Designing a minibinder against a Christensenella helix-turn-helix protein

How does a small protein cover a helical surface where oily side chains alternate with tyrosines and charges? That is the problem posed by this DNA-binding helix-turn-helix protein from Christensenella. Nonpolar groups favor shelter from water, while buried polar groups need partners. All structures and outcomes here are computed from models of the interface, not measured.

The target sequence, possibly one domain of the protein: MDRSNELKHFIANRVRELLKTNNIKNQTALSQILGFGANFISNLVNERSLPSVDKLDALCRHFDLTLSDFFKDDFSGNKSAEMLLHLLLEKYQAEDITMIYDVLNTVDRNKIKTLFATYSDYHNKKG

The starting binder, with four helices: NSYEERKEEIKEIVEEVIDEIVEDLKKAIENNLSDDEVTKILKKRVDEAAAKAGGDKLPAIVLALLLYQASGGNIDLLIKLLQ

Backbone model:
């Protein structure tokens, strides 16, 4: 619930930025151009709903952005990944989010270190 | 299942799949696989983690976050792994 409200706020801010950057004056017209209900954009901007990932992706593609570009982290760290994860998984509850972090903190640290080192080797060798 | 039982099951699956991914990455280095080829391999492993958990997607999510961190914050990778 609280995380859902944070996600609505984040998405609303990013959509407002897109509208401003692209000089969009008519939210209803944009919604209809995307092929969605007339209130799609206004509902996002006014924090009344969360979009499906499919619809958010379509909005991004309209402006030649990827979902990754949309979720680029203005808030350093894992906050943007958590919000994207919440959106992508859409139906997960706060307890599931808690369990994800609990598991991350309890997975064998030597295995994590090996994964990170091996990924770094992969990244460096190709590069 | 209780919270702790579910957590332990997820942890065990995640740890098993981490070992598999480590081997996959070593082979990717040896075979000079492209980023696209490696992404497909990682996606397969992440999907297999959910399958091992009987469709519980939490192991897949944990793995995708670990790979996101291991990649230095590659958000495109995170998106692909969770799709």
């Amino acid at each position: 619930m609280d995380r859902s409200n944070e996600l609505k706020h984040f998405i609303a801010n990013r959509v407002r930025e897109l509208l401003k950057t692209n000089n969009i004056k008519n939210q209803t017209a944009l919604s209809q151009i995307l092929g969605f209900g007339a209130n799609f954009i206004s509902n996002l901007v006014n924090e009344r709903s969360l979009p499906s990932v499919d619809k958010l992706d379509a909005l991004c593609r309209h402006f030649d952005l990827t979902l990754s570009d949309f979720f680029k982290d203005d808030f350093s760290g894992n906050k943007s990944a958590e919000m994207l994860l919440h959106l992508l998984l859409e139906k997960y509850q706060a307890e599931d989010i808690t369990m994800i972090y609990d598991v991350l903190n309890t997975v064998d640290r030597n295995k994590i270190k090996t994964l990170f080192a091996t990924y770094s080797d992969y990244h460096n060798k190709k590069g | 299942n209780s919270y702790e039982e579910r957590k332990e099951e997820i942890k065990e699956i995640v740890e098993e799949v981490i070992d598999e991914i480590v081997e996959d990455l070593k082979k990717a280095i040896e075979n000079n696989l492209s980023d696209d080829e490696v992404t497909k391999i990682l996606k397969k492993r992440v999907d297999e983690a959910a399958a091992k958990a009987g469709g519980d997607k939490l192991p897949a999510i944990v793995l995708a976050l670990l790979l996101y961190q291991a990649s230095g914050g590659n958000i495109d990778l995170l998106i692909k792994l969770l799709q």

Every mutation is in the binder, and target residues are marked as such. Each variant is built on and compared with the running best, initially the starting design.

1. What do N32Y in a loop and L82I in helix 4 do? The prediction is level. Y32 gives up a faint contact with target K125, and I82 keeps target L88 but loses L85. These contacts seem dispensable, and the starting design stays.

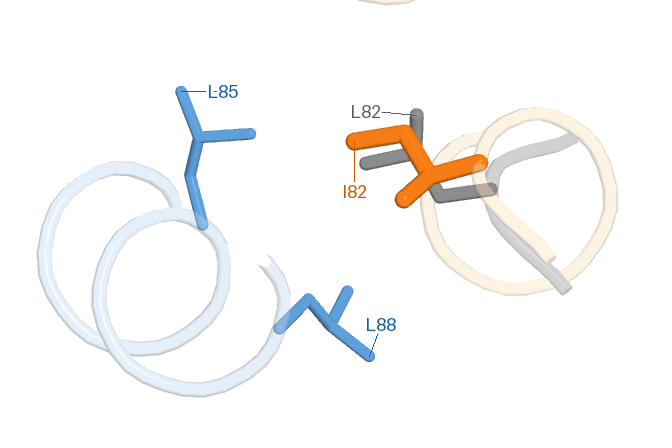
L82I near target L85 and L88, with the old side chain gray, the new one orange and target residues blue. Here and below, any dashes link polar atoms that lie close in one sampled model; some don't hold up in repeat predictions, and the text doesn't count them.

2. How do I61W in helix 3 and D76S and L78F in helix 4 fare? They rank about even, so none is kept. W61 retains target L89, Y92 and I100 but loses L85. S76 drops a hydrogen bond to target S68, while F78 trades target A81 for L88.

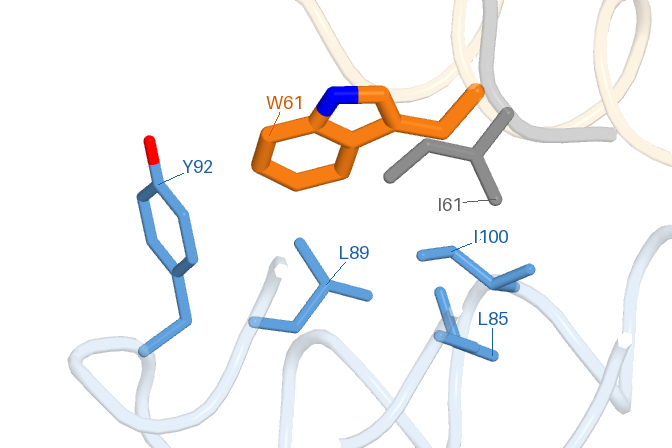
I61W with target L85, L89, Y92 and I100.

3. What follows from V38I in helix 2 and L58I in helix 3? There is no predicted gain or loss. I38 still meets target Y92's distant counterpart Y122, which gains hydrogen bonds from the binder backbone. I58 keeps target D96, M99 and I100 but leaves Y92, perhaps offsetting those bonds.

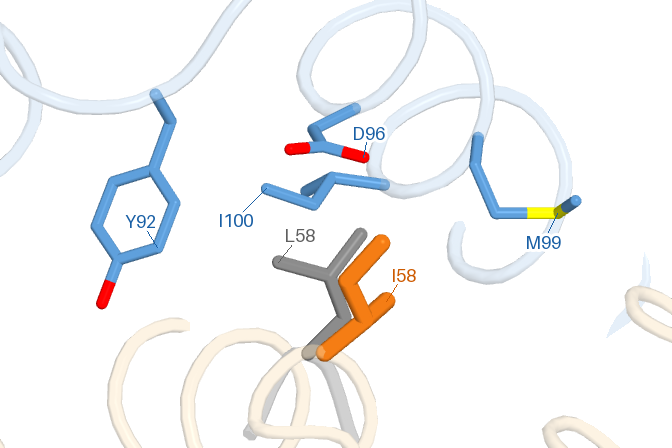
L58I with target Y92, D96, M99 and I100.

4. And Q69N in helix 3 with L78F? The result is a tie. The shorter amide still rests against target F116. F78 now spreads from target A81 onto L84 and L85, but this broader oily contact brings the pair no advantage.

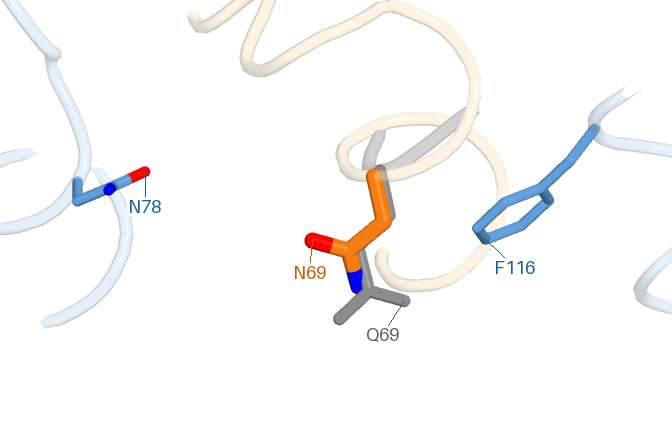
Q69N with target N78 and F116.

5. What about L25F and K26E in helix 1? The ranking holds steady. F25 meets target T118, Y119 and Y122 just as leucine does, suggesting either hydrophobe suits. Position 26 only grazes target T118, which may explain why reversing its charge is tolerated.

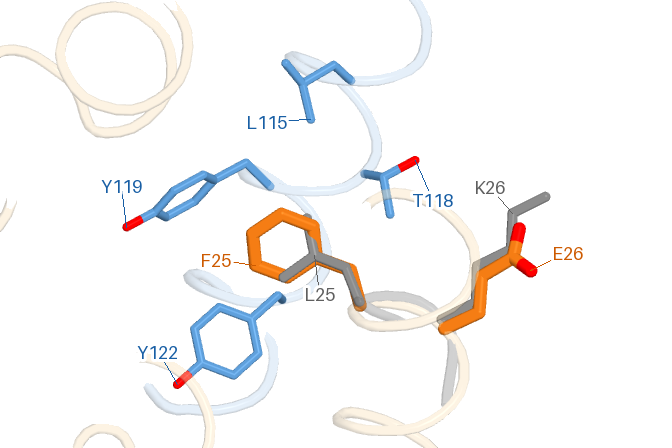
L25F and K26E with target L115, T118, Y119 and Y122.

6. Where do V22T and E23A in helix 1, plus I61T, lead? They finish level and are dropped. T22 keeps target T118 but loses T114 and L115, and position 23 remains off the interface. T61 exchanges oily contacts with target L85, L89 and I100 for a hydrogen bond to Y92.

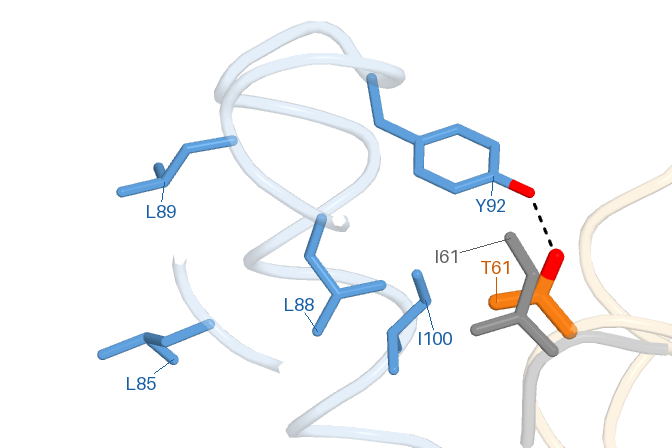
I61T with target L85, L88, L89, Y92 and I100.

7. How do L66T in helix 3 and L77M in helix 4 compare? Neither side comes out ahead. The smaller, polar T66 only brushes target L104 and I112, where leucine sits firmly. M77 settles against target Y119, possibly compensating.

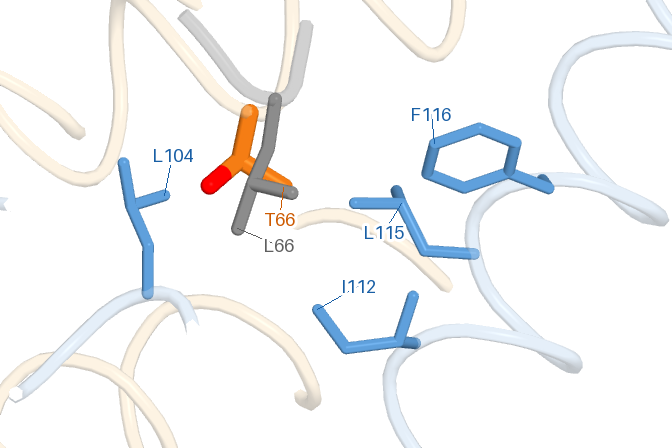
L66T with target L104, I112, L115 and F116.

8. What comes of E15Q in helix 1 with K57L and I61V in helix 3? The prediction hardly moves. Q15 preserves the hydrogen bond to the target D108 backbone, so that bond needs no charge, and adds V107. L57 gains target Y92, while the shorter V61 retains only I100.

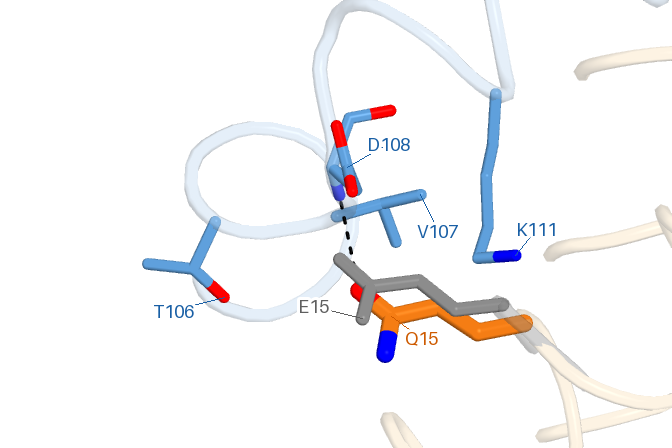
E15Q with target T106, V107, D108 and K111.

9. What happens with R6V and D19N in helix 1? The variant ranks alongside the starting design. V6 keeps target M99 but cannot form arginine's salt bridge to D96. N19 replaces a salt bridge to target K111 with a hydrogen bond. Neither charge pair appears essential.

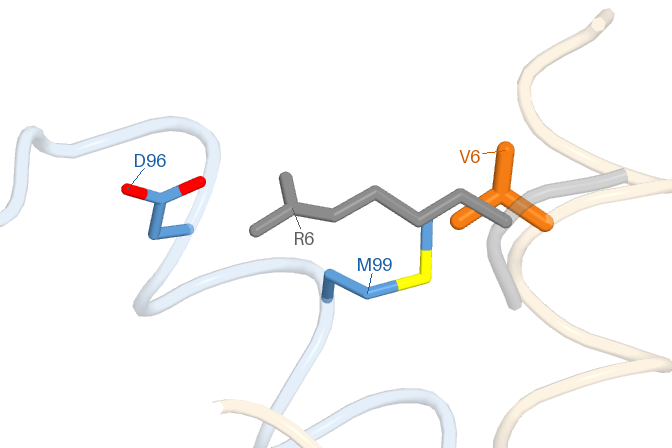
R6V with target D96 and M99.

10. How do I10F in helix 1, L65I in helix 3 and L78Y fare? They give a predicted gain and become the running best. F10 keeps target M99 and V103, I65 adds L89 to L85 and L104, and Y78 moves from A81 to L88. Binder V14 gains target V107, though binder R6 loses its salt bridge. A better fit against the target's leucines is plausible, but no mutation is isolated.

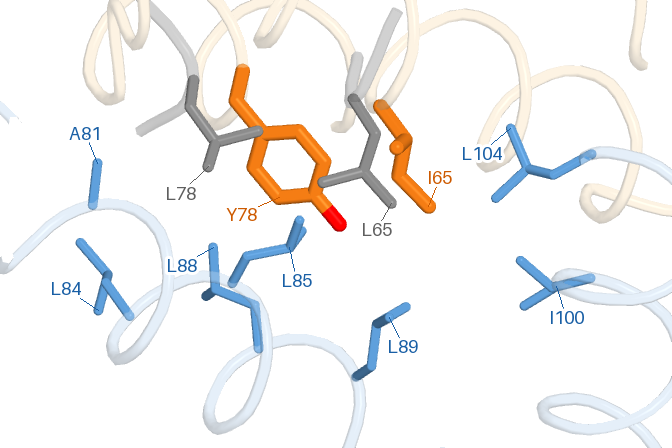
L65I and L78Y with target A81, L84, L85, L88, L89, I100 and L104.

11. What do V22I, with V62W and A70W in helix 3, bring? The prediction shows a large loss, and all are rejected. I22 loses target T118. W62 adds target V107 and a hydrogen bond to the I100 backbone, while W70 adds L115, Y122 and hydrogen bonds of its own. Yet binder V14, I18 and L25 lose target V107, L115 and Y119, respectively. The bulky rings may push helix 1 aside.

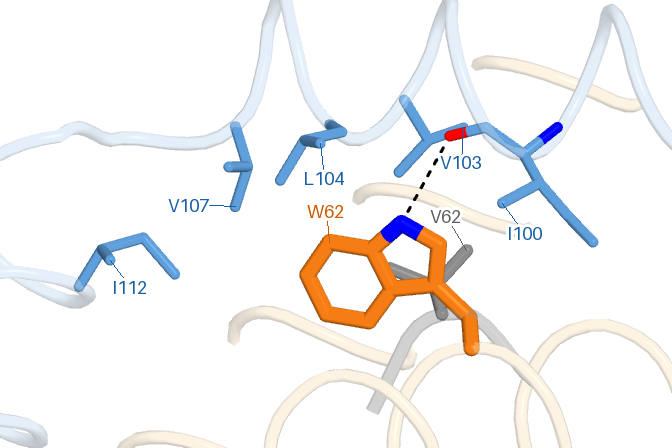
V62W with target I100, V103, L104, V107 and I112.

12. What about K11V in helix 1, L33A in a loop and L58F? They tie with the running best. V11 adds target V103 and V107 to T106, the A33 backbone hydrogen-bonds to target K126, and F58 adds D96. The contacts do not explain why nothing improves.

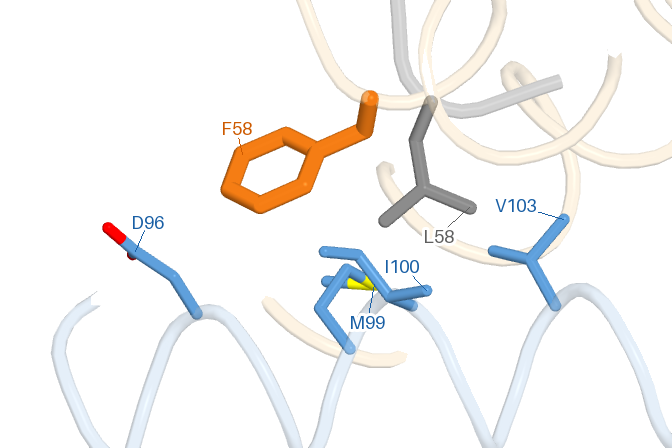
L58F with target D96, M99, I100 and V103.

13. How does V22I do alongside V62I? The pair comes out even and is not kept. I22 again loses target T118, while I62 preserves valine's contacts with target I100, V103 and L104. This points to one or both tryptophans as the likely trouble in variant 11.

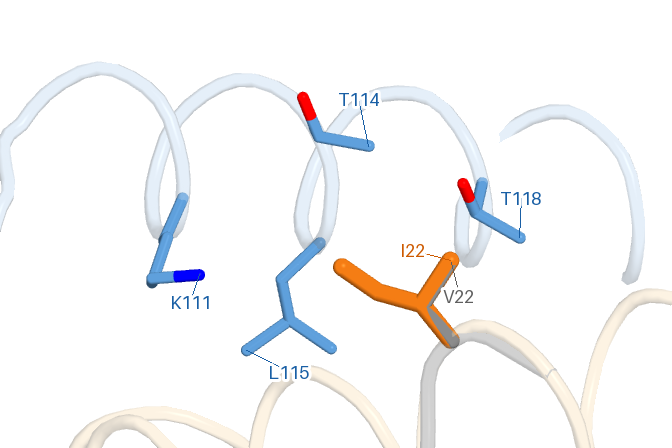
V22I with target K111, T114, L115 and T118, the old binder overlaid on the new pose.

14. What do E4G and K11R in helix 1 do? The ranking is essentially unchanged. Position 4 makes no lasting contact with either side chain. R11 reaches past target T106 to V107 but forms no salt bridge.

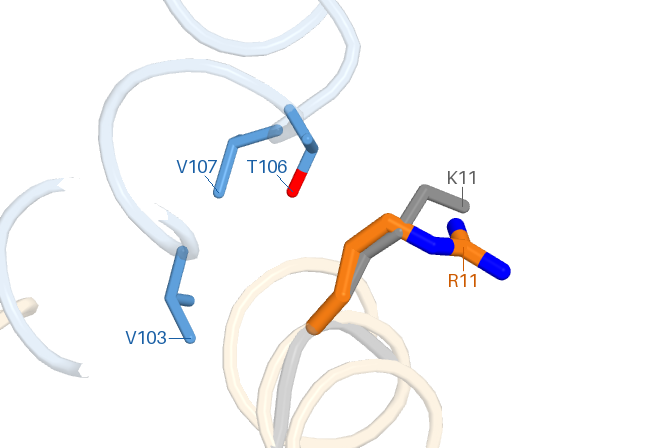
K11R with target V103, T106 and V107, the old binder overlaid on the new pose.

15. And R6F with I18A, also in helix 1? The variant draws level. Position 6 skims target M99 before and after. The small A18 loses target K111 and most of its contact with L115. Elsewhere, binder Y68 and I75 gain target S80 and L87, which may balance the losses.

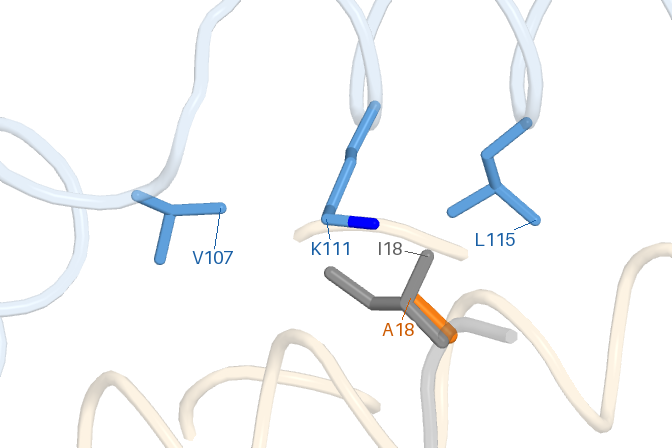
I18A with target V107, K111 and L115.

16. How does K11R fare with L33I? No clear predicted difference emerges. R11 again adds target V107, and I33 lies as loosely against target Y122 as leucine does. Both swaps preserve the chemistry, and neither is kept.

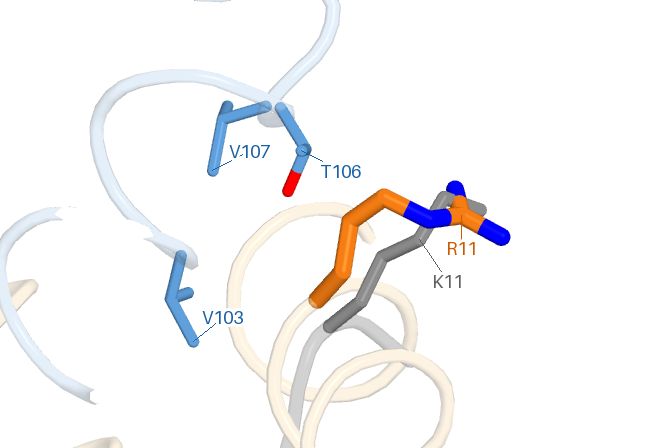
K11R with target V103, T106 and V107.

17. What results from F10I with I61T? This variant ranks better and becomes the running best. I10, the original residue, keeps target M99 and V103. T61 releases target I100 and hydrogen-bonds to Y92. Binder R6 regains its salt bridge, and binder L58 regains target Y92. Pairing threonine's hydroxyl with the tyrosine may help, but variant 6 makes that bond without a gain, so context seems to matter.

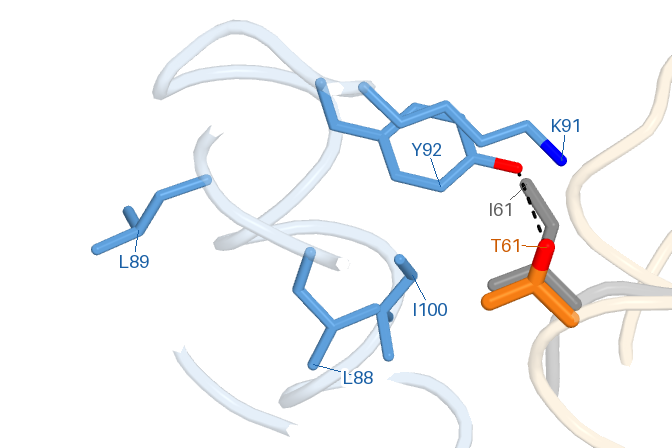
I61T with target L88, L89, K91, Y92 and I100.

18. Where do V22T, Q69M and L82M lead? They come out neither ahead nor behind, and are dropped. T22 again loses target T114 and L115, though binder I21 picks up L115. M69 lies against target F116 as glutamine does, and M82 just reaches target K91.

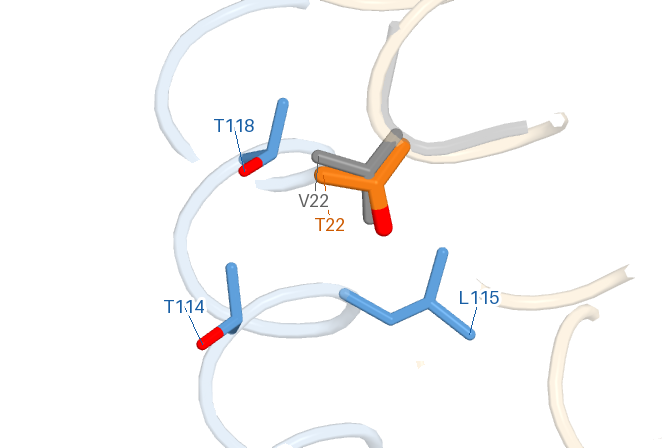
V22T with target T114, L115 and T118.

The overall best is variant 17, which carries I61T, L65I and L78Y and ranks better than the start, with a confidently predicted interface: NSYEERKEEIKEIVEEVIDEIVEDLKKAIENNLSDDEVTKILKKRVDEAAAKAGGDKLPATVLAILLYQASGGNIDLYIKLLQ

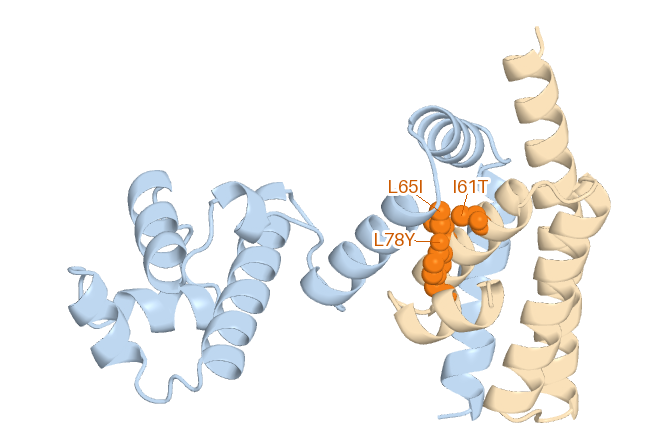
The final complex, with the target pale blue, the binder pale orange and side chains that differ from the start as orange spheres.

What does this target want? The predictions favor a long nonpolar seam. In helix 1, binder I10, V14, I18, V22 and L25 follow the target from M99 to Y122. In helix 3, medium-sized aliphatic residues at 58, 62, 65 and 66 cover target L88, I100, V103, L104 and I112, while the small A70 faces target F116 and Y119. In helix 4, I75, Y78 and I79 gather around target L84 and L87.

Polar groups accompany that seam: binder T61 bonds to target Y92, Y68 to target S80, and E15 to the target D108 backbone. Binder R6 and D19 pair with target D96 and K111, though those charges seem replaceable. The predictions disfavor tryptophan at 62 and 70 together, and extra contacts alone are no reason to expect tighter binding.